# Fitting a nanobody to an ANTAR domain-containing protein

How can one binder suit a surface that is both oily and charged? This site on an ANTAR domain-containing protein from Nocardiaceae mixes nonpolar helix and strand residues with acidic groups, a lysine and a loop bearing a tryptophan. A nanobody must cover the nonpolar parts without stranding polar groups that give up their water. All structures and outcomes here are computed, with no measurement of affinity behind them.

The target sequence: MTKGSGGDDDADGSLAITDIPDLCRSVVSLVDVDGAAITVMSGNTRELVYATDAVAQYLDELQFTTGQGPCVDSFDRGTSVLVADLDTEAEEHWPGFAADASNGGASALFAFPLRGGSTVFGVLELYRASTGALSEEFAALAQLTADAAAVSLLEAFAPKLGHTVDKWGSPDISSLGDHRTRPYVNLAVGMITVQLRVSPTEALARLRAAAYSARRPVDDLAREVVERKVRFSADDTASDSTTKGQPS

The starting nanobody: QVQLVESGGGLVQAGGSLRLSCAASGLRFLLYRMGWFRQAPGKEREFVAAIIFIGITNYADSVKGRFTISRDNSKNTQYLQMNSLKPEDTAVYYCAARELLSLTGLEPKDYWGQGTQVTVSS

Here is the predicted structure of the unmutated complex.
Amino acid sequence: MTKGSGGDDDADGSLAITDIPDLCRSVVSLVDVDGAAITVMSGNTRELVYATDAVAQYLDELQFTTGQGPCVDSFDRGTSVLVADLDTEAEEHWPGFAADASNGGASALFAFPLRGGSTVFGVLELYRASTGALSEEFAALAQLTADAAAVSLLEAFAPKLGHTVDKWGSPDISSLGDHRTRPYVNLAVGMITVQLRVSPTEALARLRAAAYSARRPVDDLAREVVERKVRFSADDTASDSTTKGQPS
Amino acid sequence: QVQLVESGGGLVQAGGSLRLSCAASGLRFLLYRMGWFRQAPGKEREFVAAIIFIGITNYADSVKGRFTISRDNSKNTQYLQMNSLKPEDTAVYYCAARELLSLTGLEPKDYWGQGTQVTVSS
Repeated sequence: MTKGSGGDDDADGSLAITDIPDLCRSVVSLVDVDGAAITVMSGNTRELVYATDAVAQYLDELQFTTGQGPCVDSFDRGTSVLVADLDTEAEEHWPGFAADASNGGASALFAFPLRGGSTVFGVLELYRASTGALSEEFAALAQLTADAAAVSLLEAFAPKLGHTVDKWGSPDISSLGDHRTRPYVNLAVGMITVQLRVSPTEALARLRAAAYSARRPVDDLAREVVERKVRFSADDTASDSTTKGQPS
Repeated sequence: QVQLVESGGGLVQAGGSLRLSCAASGLRFLLYRMGWFRQAPGKEREFVAAIIFIGITNYADSVKGRFTISRDNSKNTQYLQMNSLKPEDTAVYYCAARELLSLTGLEPKDYWGQGTQVTVSS
């Protein structure tokens, strides 16, 4: 049996599996939207990385075709662009985009920049079929999700130091900021904060306590929280969502 | 179908310059790390330079300071500007592309052009 004979650290991030689909699925569940997409952008060019559904894909394609839209503006400004009612708000700002967006099944659209330091290189797009604002709490979680996606993409571009360098070498992405942050911990804290209505400080304390009790690194437990394999409850303990997800 | 087509190779005197181009088609260009490799007669193919879509580059030590890689994302094209050429730069130069990320967990594949000959006479 030759399983794993190709080098145990070949998957160390230099040939990285991206977390992008999981992040998109998680944010859709977390912030009460109907779909999400992540797009990378450079000047006037862009490429869709992932979309959760056909509507999210359509909204990306429409903004590319028209050159207009909340995602284009979010990229250009480097800030979020939140449109609670596309029919009434988008006509003034994006006339080439507005009418066709409603035909695609979206009535609200929220865009969040993907950043590396001061460089914006993409956008997280969220849409809702119904009108309505994104609460400050949910907008913060969406931005944390965009921040995690940005780190995930940057890590795919340049594997961390100390790993085996492949034939292509490693680009130096240090100018794009410190990608050593803990994106899964930050997002997991945000999820616990919303789910349990506790402070971020308390959410972090609960996450750390659960990791200590389980004798696991906090980053590993945070990843499972983001992937919805672990859920915190009012009992002040983490539990395996696979078991707790059963009706009983 | 992915296709990478090099141009700009040729014969040049030592100390001279050449600019290689590689037009890419059939791929989502921003999602690819673009690069150049070269192979001299009797030697293994070796890395020369690479660039990702946000403009960050890396080079083999033997070409640093003399070669500059760039890309034009709107034209799906990358370039290699080769200055201060030496006879040891004589090789077939290959355009290469590798997907930056895999959404499925499968290892990304490398794609290669046909190569363009660069010959540096002393």

Numbering runs sequentially along each chain, without an antibody numbering scheme. Initially, the binder's CDR1 loop lies against target V40 through L48, CDR2 reaches target F157 and the loop beyond it, and framework and CDR3 residues surround target W168. Each candidate is built from and compared with the reference, the best design so far.

## D110E

What does a longer acid do in CDR3? The modelled interface improves. Binder D110 packs against target W168 and hydrogen-bonds to it. Glutamate keeps that bond and forms a salt bridge with target K167, probably because its extra methylene brings the charge within reach. This candidate becomes the reference.

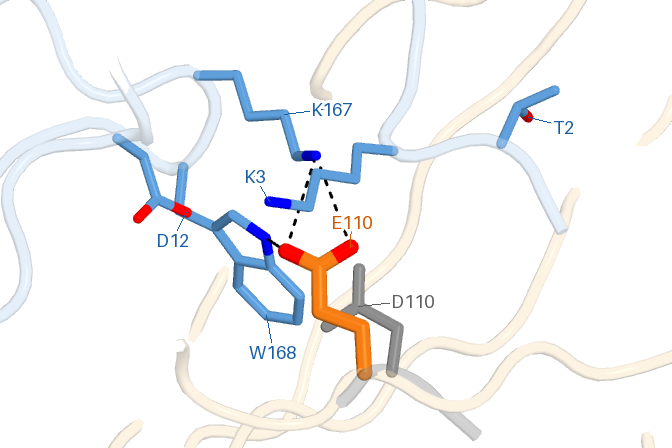
D110E near target K167 and W168, with the old side chain gray, the new one orange and target residues blue. Each close-up shows one of several predicted models, with close polar atoms joined by dashes; some don't hold up in repeat predictions, and the text doesn't count them.

## R28S

How does serine compare with arginine in CDR1? The modelled interface deteriorates sharply, and no reliable pose emerges. Binder R28 lies along target E47, pairs with its charge and hydrogen-bonds to the backbone of target L48. Serine is neutral and presumably too short for these roles, so arginine stays.

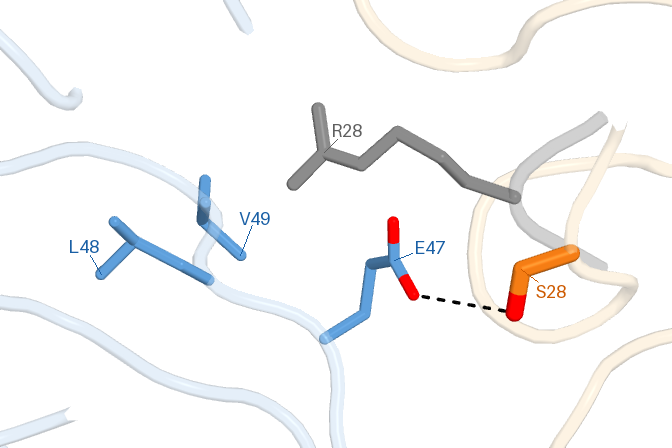
R28S beside target E47, L48 and V49.

## F29Y, Y32A and P108D

What follows from two aromatic changes in CDR1 and a new acid in CDR3? Together they improve the modelled interface, and all three carry forward. Binder position 29 only grazes target E47 before and after, A32 now brushes target F157, and D108 gives up proline's contact with target S14.

Elsewhere, binder L103 leaves target P21 for L153 and A156, while binder T104 settles against target V49. CDR3 may sit better on this nonpolar patch, but no single change can take the credit.

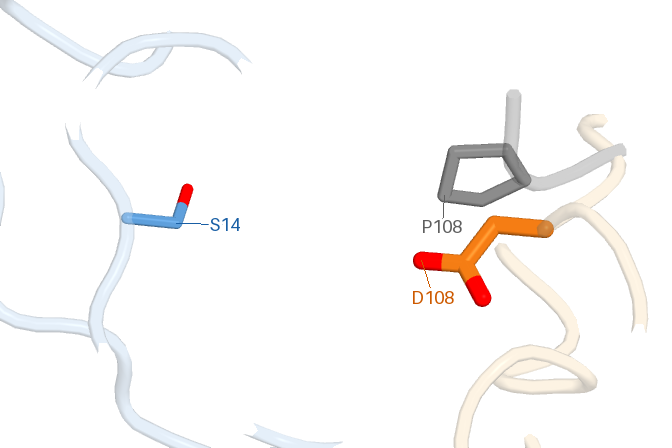
P108D near target S14.

## G35N

What happens when a CDR1 glycine acquires an amide side chain? The modelled interface holds level. Where glycine scarcely meets target W168, asparagine packs against it and hydrogen-bonds to its backbone. However, binder R33 loses its contacts with target W168 and G169, so gain and loss may cancel. The reference keeps glycine.

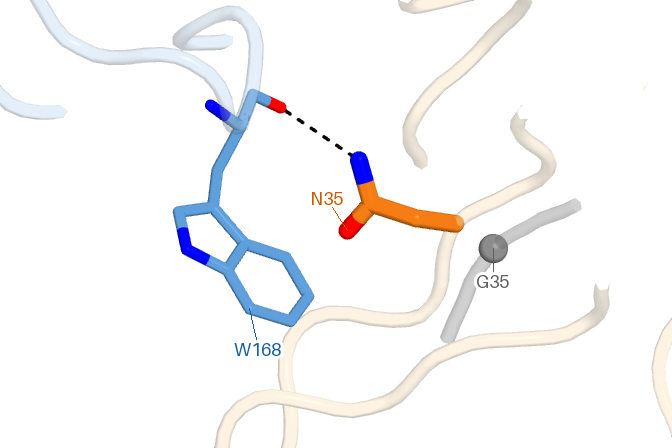
G35N beside target W168.

## R33L, F53V and L103I

How does a candidate fare with an aliphatic substitution in each CDR? Its modelled interface deteriorates, and the set is dropped. Binder L33 still touches target W168 but lacks arginine's salt bridge to target D166 and its backbone hydrogen bonds. Binder F53 spans target V40, F121 and F157, whereas valine reaches only F157.

Binder I103 keeps target L153, trading A156 and F157 for V49 and a backbone hydrogen bond with I20. The losses at 33 and 53 are plausible causes, though this candidate cannot separate them.

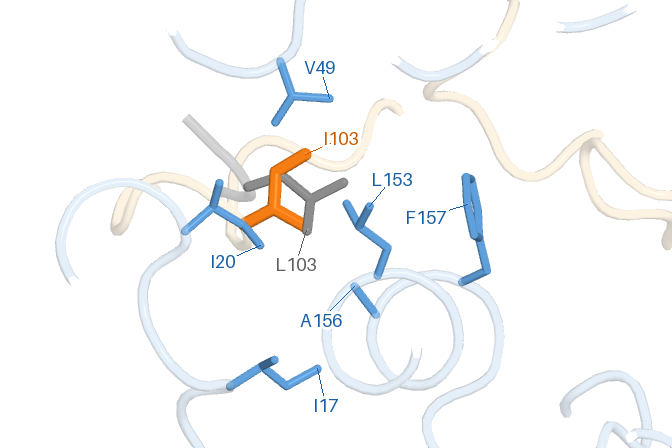
L103I among target I20, V49, L153, A156 and F157.

## L30F

What does an aromatic ring do in place of this CDR1 leucine? A large deterioration of the modelled interface follows. Both side chains touch target V40, M41, S42, T45, R46 and E47, so their contacts explain little. Binder N73 does lose its hydrogen bond to target S42, which suggests that the ring crowds a space already well filled. Leucine remains.

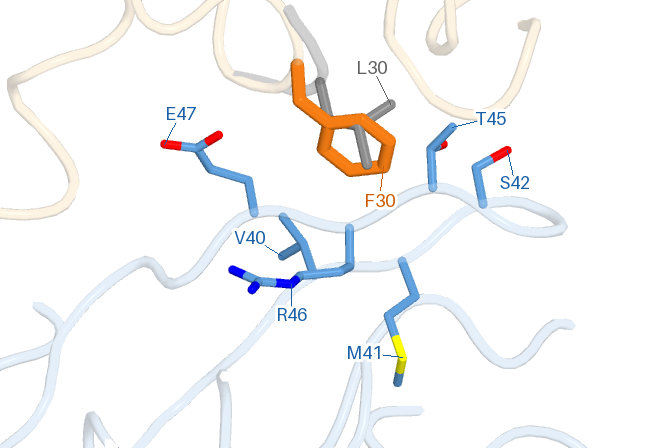
L30F against target V40 to S42 and T45 to E47.

## R33H

How does histidine behave at this CDR1 position? The modelled interface deteriorates, so R33 stays. Histidine packs against target W168 and hydrogen-bonds to the backbone of target F157. It lacks arginine's salt bridge to target D166 and its bonds to the W168 and G169 backbone. Like leucine, it is probably too short and too little charged to serve this loop.

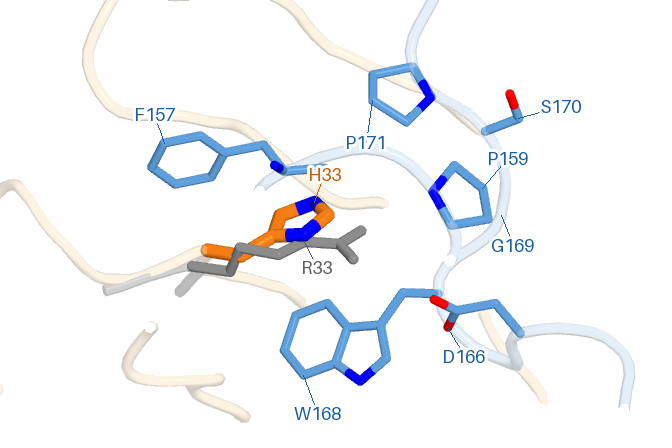
R33H near target F157, D166, W168 and G169.

## R28K, T104Y and E110H

Where does lysine in CDR1 lead when combined with tyrosine and histidine in CDR3? The modelled interface is essentially unchanged, and none is adopted. Binder K28 still lies along target E47 and bonds to the L48 backbone, though without the salt bridge. Binder H110 keeps target W168 but loses the pairing with K167.

Binder Y104 retains threonine's contact with target V49, adds a hydrogen bond to its backbone and reaches target P21. These gains may offset the lost charge pairs.

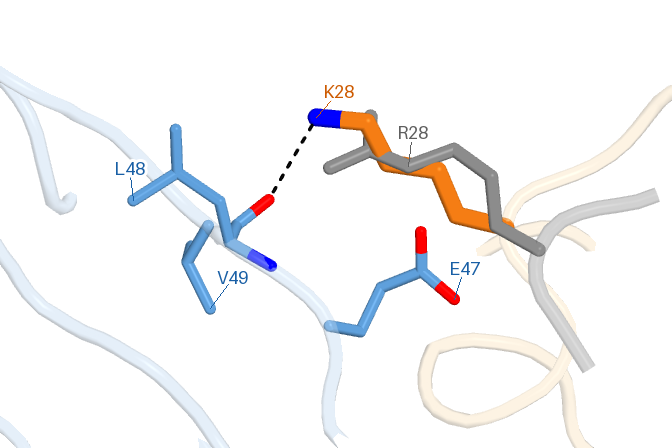
R28K beside target E47, L48 and V49.

## L100P

What is the effect of proline at this point in CDR3? It makes the modelled interface deteriorate. Binder L100 rests against target F157, while proline merely skims A156. Binder R33 also loses its salt bridge to target D166. Proline probably both removes useful nonpolar surface and constrains the loop, and the reference keeps leucine.

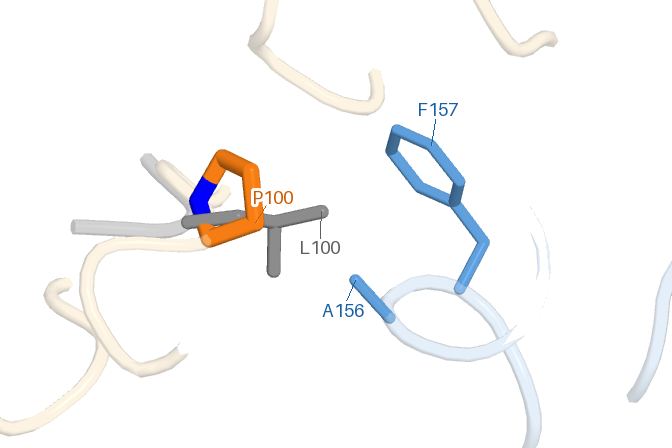
L100P near target A156 and F157.

## M34Y, I56R and T57Y

What comes of a tyrosine in CDR1 with an arginine and a tyrosine in CDR2? The modelled interface deteriorates severely, leaving no trustworthy pose, and the set is discarded. In the reference, binder I56 packs against target I173 and L176, an unpromising setting for a charge. Binder M34 and T57 hardly touch target W168 and P171, respectively, but bulky replacements could disturb the nanobody's own packing. Any of the three might be responsible.

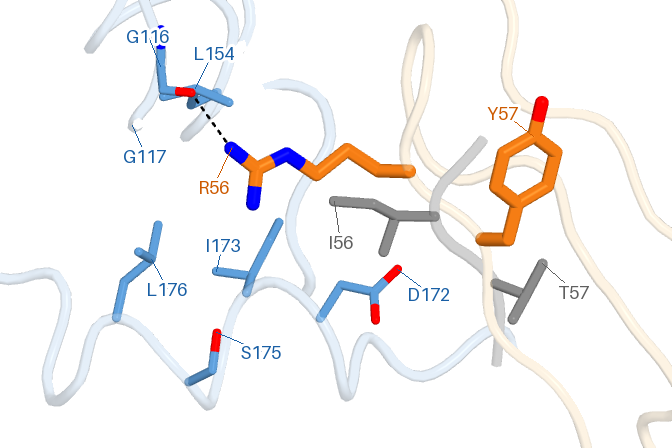
I56R and T57Y near target D172, I173, S175 and L176.

## I54P

How does CDR2 respond to a proline? Here the modelled interface deteriorates, and isoleucine is retained. Binder I54 packs against target F121 and L176, whereas proline touches S42 instead. Neighbouring binder F53 also loses target V40. The likely cost is poorer coverage of this hydrophobic patch.

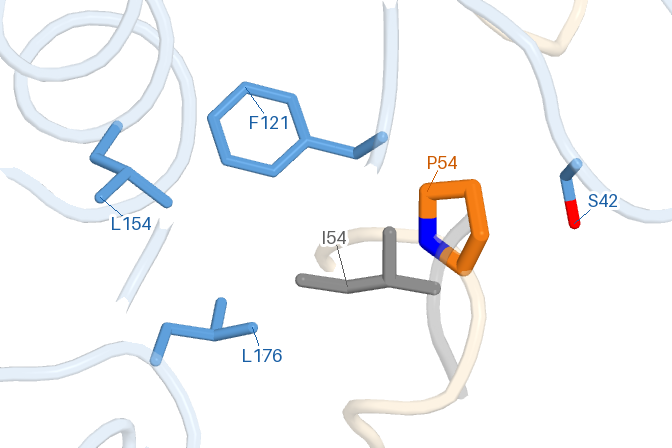
I54P near target S42, F121 and L176.

## T57I

What if a CDR2 threonine exchanges its hydroxyl for more hydrocarbon? The modelled interface deteriorates steeply, so threonine stays. Binder T57 only brushes target P171, and isoleucine makes no lasting contact, which hardly explains so large an effect. Binder R33 loses its backbone bonds to target W168 and G169, and binder N58 loses target S170. Threonine may help shape CDR2, a role that tyrosine could also have upset.

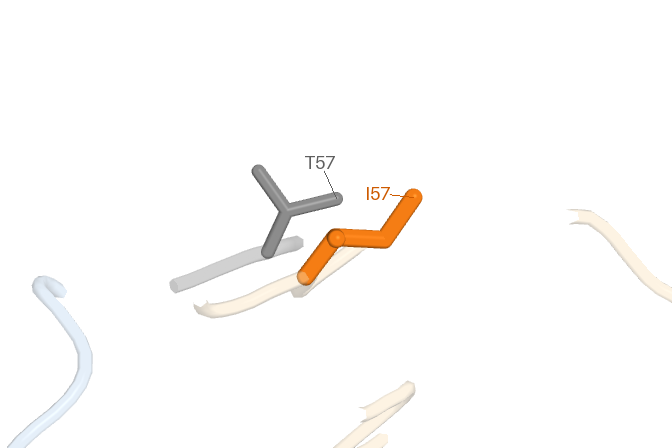
T57I, with no target residue close enough to draw.

## L106G

What happens when a CDR3 leucine loses its side chain? The modelled interface improves, and G106 enters the reference. Neither residue has a stable contact with the target. Binder R33 gains packing against target F157 and loses a hydrogen bond to the W168 backbone, but the contacts give no clear explanation. Glycine may let CDR3 bend more comfortably.

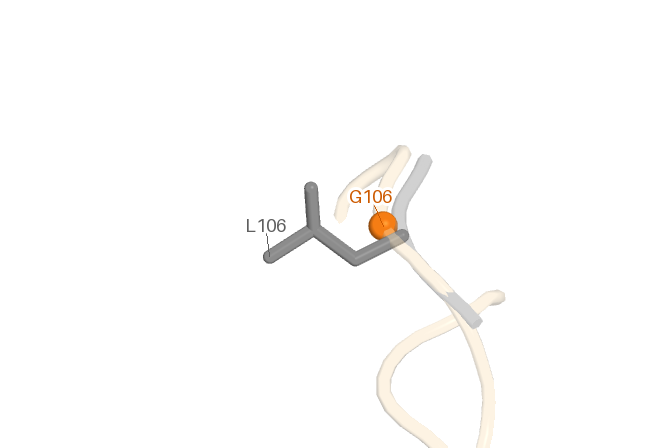
L106G, with no target residue near enough to show.

## A50P

How does proline compare with alanine at the base of CDR2? The modelled interface neither improves nor deteriorates appreciably. Proline keeps alanine's contact with target W168 and adds P171. Meanwhile, binder R33 loses its packing against target F157 and its bond to G169, bonding to the A156 backbone instead. This looks like an even exchange, and alanine remains.

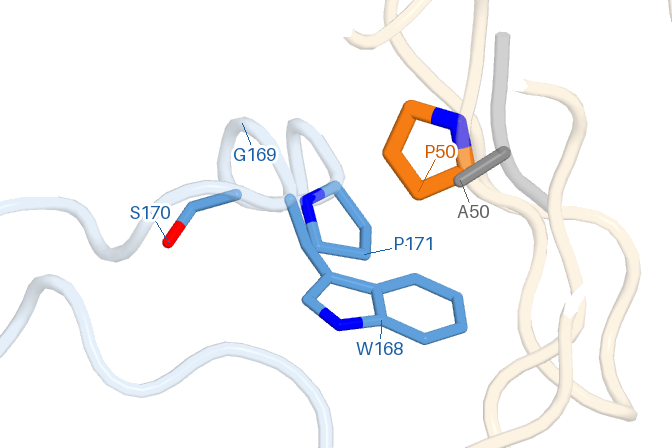
A50P beside target W168, G169, S170 and P171.

## L31D, I54V and T104L

What results from an acid in CDR1, valine in CDR2 and leucine in CDR3? The modelled interface deteriorates greatly, with no dependable pose, and none is kept. Binder L31 packs against target E47, so aspartate could set like charges together. Valine may cover target F121 and L176 less well than I54, and leucine alters the shape that T104 presents to target V49. Repulsion is a reasonable suspect, but it is not tested alone.

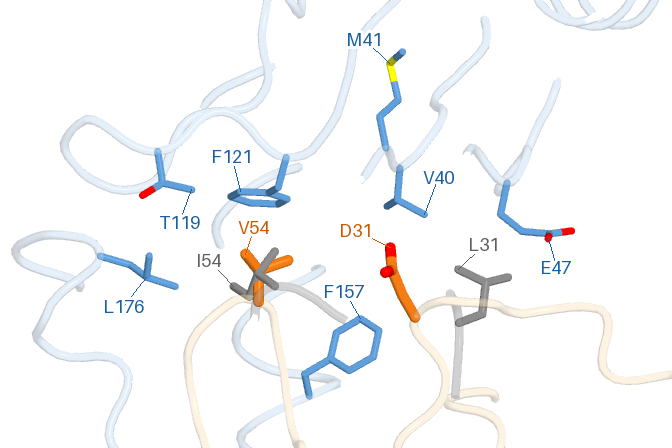
L31D and I54V overlaid on the reference pose, near target E47, F121 and L176.

## R98E

What does reversing a CDR3 charge do? The modelled interface deteriorates, and the reference keeps arginine. Both side chains pack against target W168, but only binder R98 forms a salt bridge with target D166. Glutamate removes that attraction and may repel the aspartate.

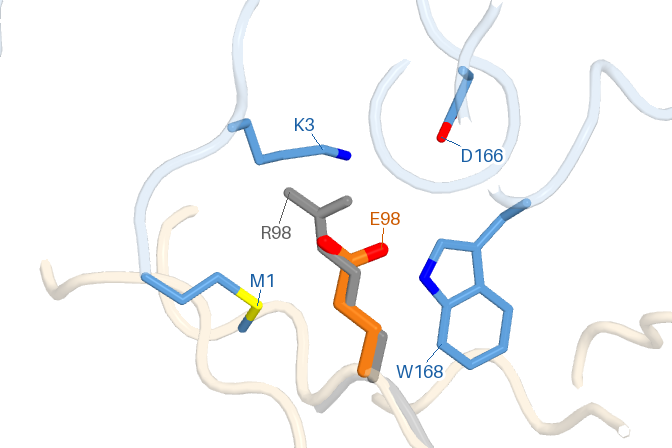
R98E near target D166 and W168.

## What the predictions favor

The best design overall carries F29Y, Y32A, L106G, P108D and D110E. Its modelled interface is greatly improved over the start, and its pose is predicted with confidence.

The final sequence: QVQLVESGGGLVQAGGSLRLSCAASGLRYLLARMGWFRQAPGKEREFVAAIIFIGITNYADSVKGRFTISRDNSKNTQYLQMNSLKPEDTAVYYCAARELLSLTGGEDKEYWGQGTQVTVSS

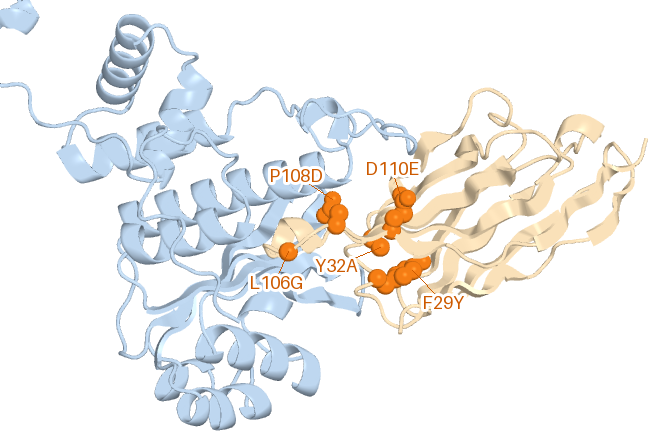
The final complex, with the target pale blue, the binder pale orange and side chains that differ from the start as orange spheres.

Around target W168, the predictions favor nonpolar packing bordered by matching charges. Binder F37, F47, A50 and A96 lie against the tryptophan, and N58 bonds to its backbone, although only A50 is varied here. Arginines at binder 33 and 98 suit target D166, and glutamate at 110 reaches K167.

Along the target strands, the models favor a long basic side chain at binder 28 and leucine at 30. Binder L31 also packs there, while F53, I54, I56, L100 and L103 cover the hydrophobic surface that includes target F121, L153, F157, I173 and L176. Support for 31, 53, 56 and 103 comes only from contacts and combined changes.

The predictions argue against serine at binder 28, phenylalanine at 30, losing the positive charge at 33 or 98, and proline at 54 or 100. They also favor threonine at 57 and glycine at 106, so positions with little or no target contact deserve care too.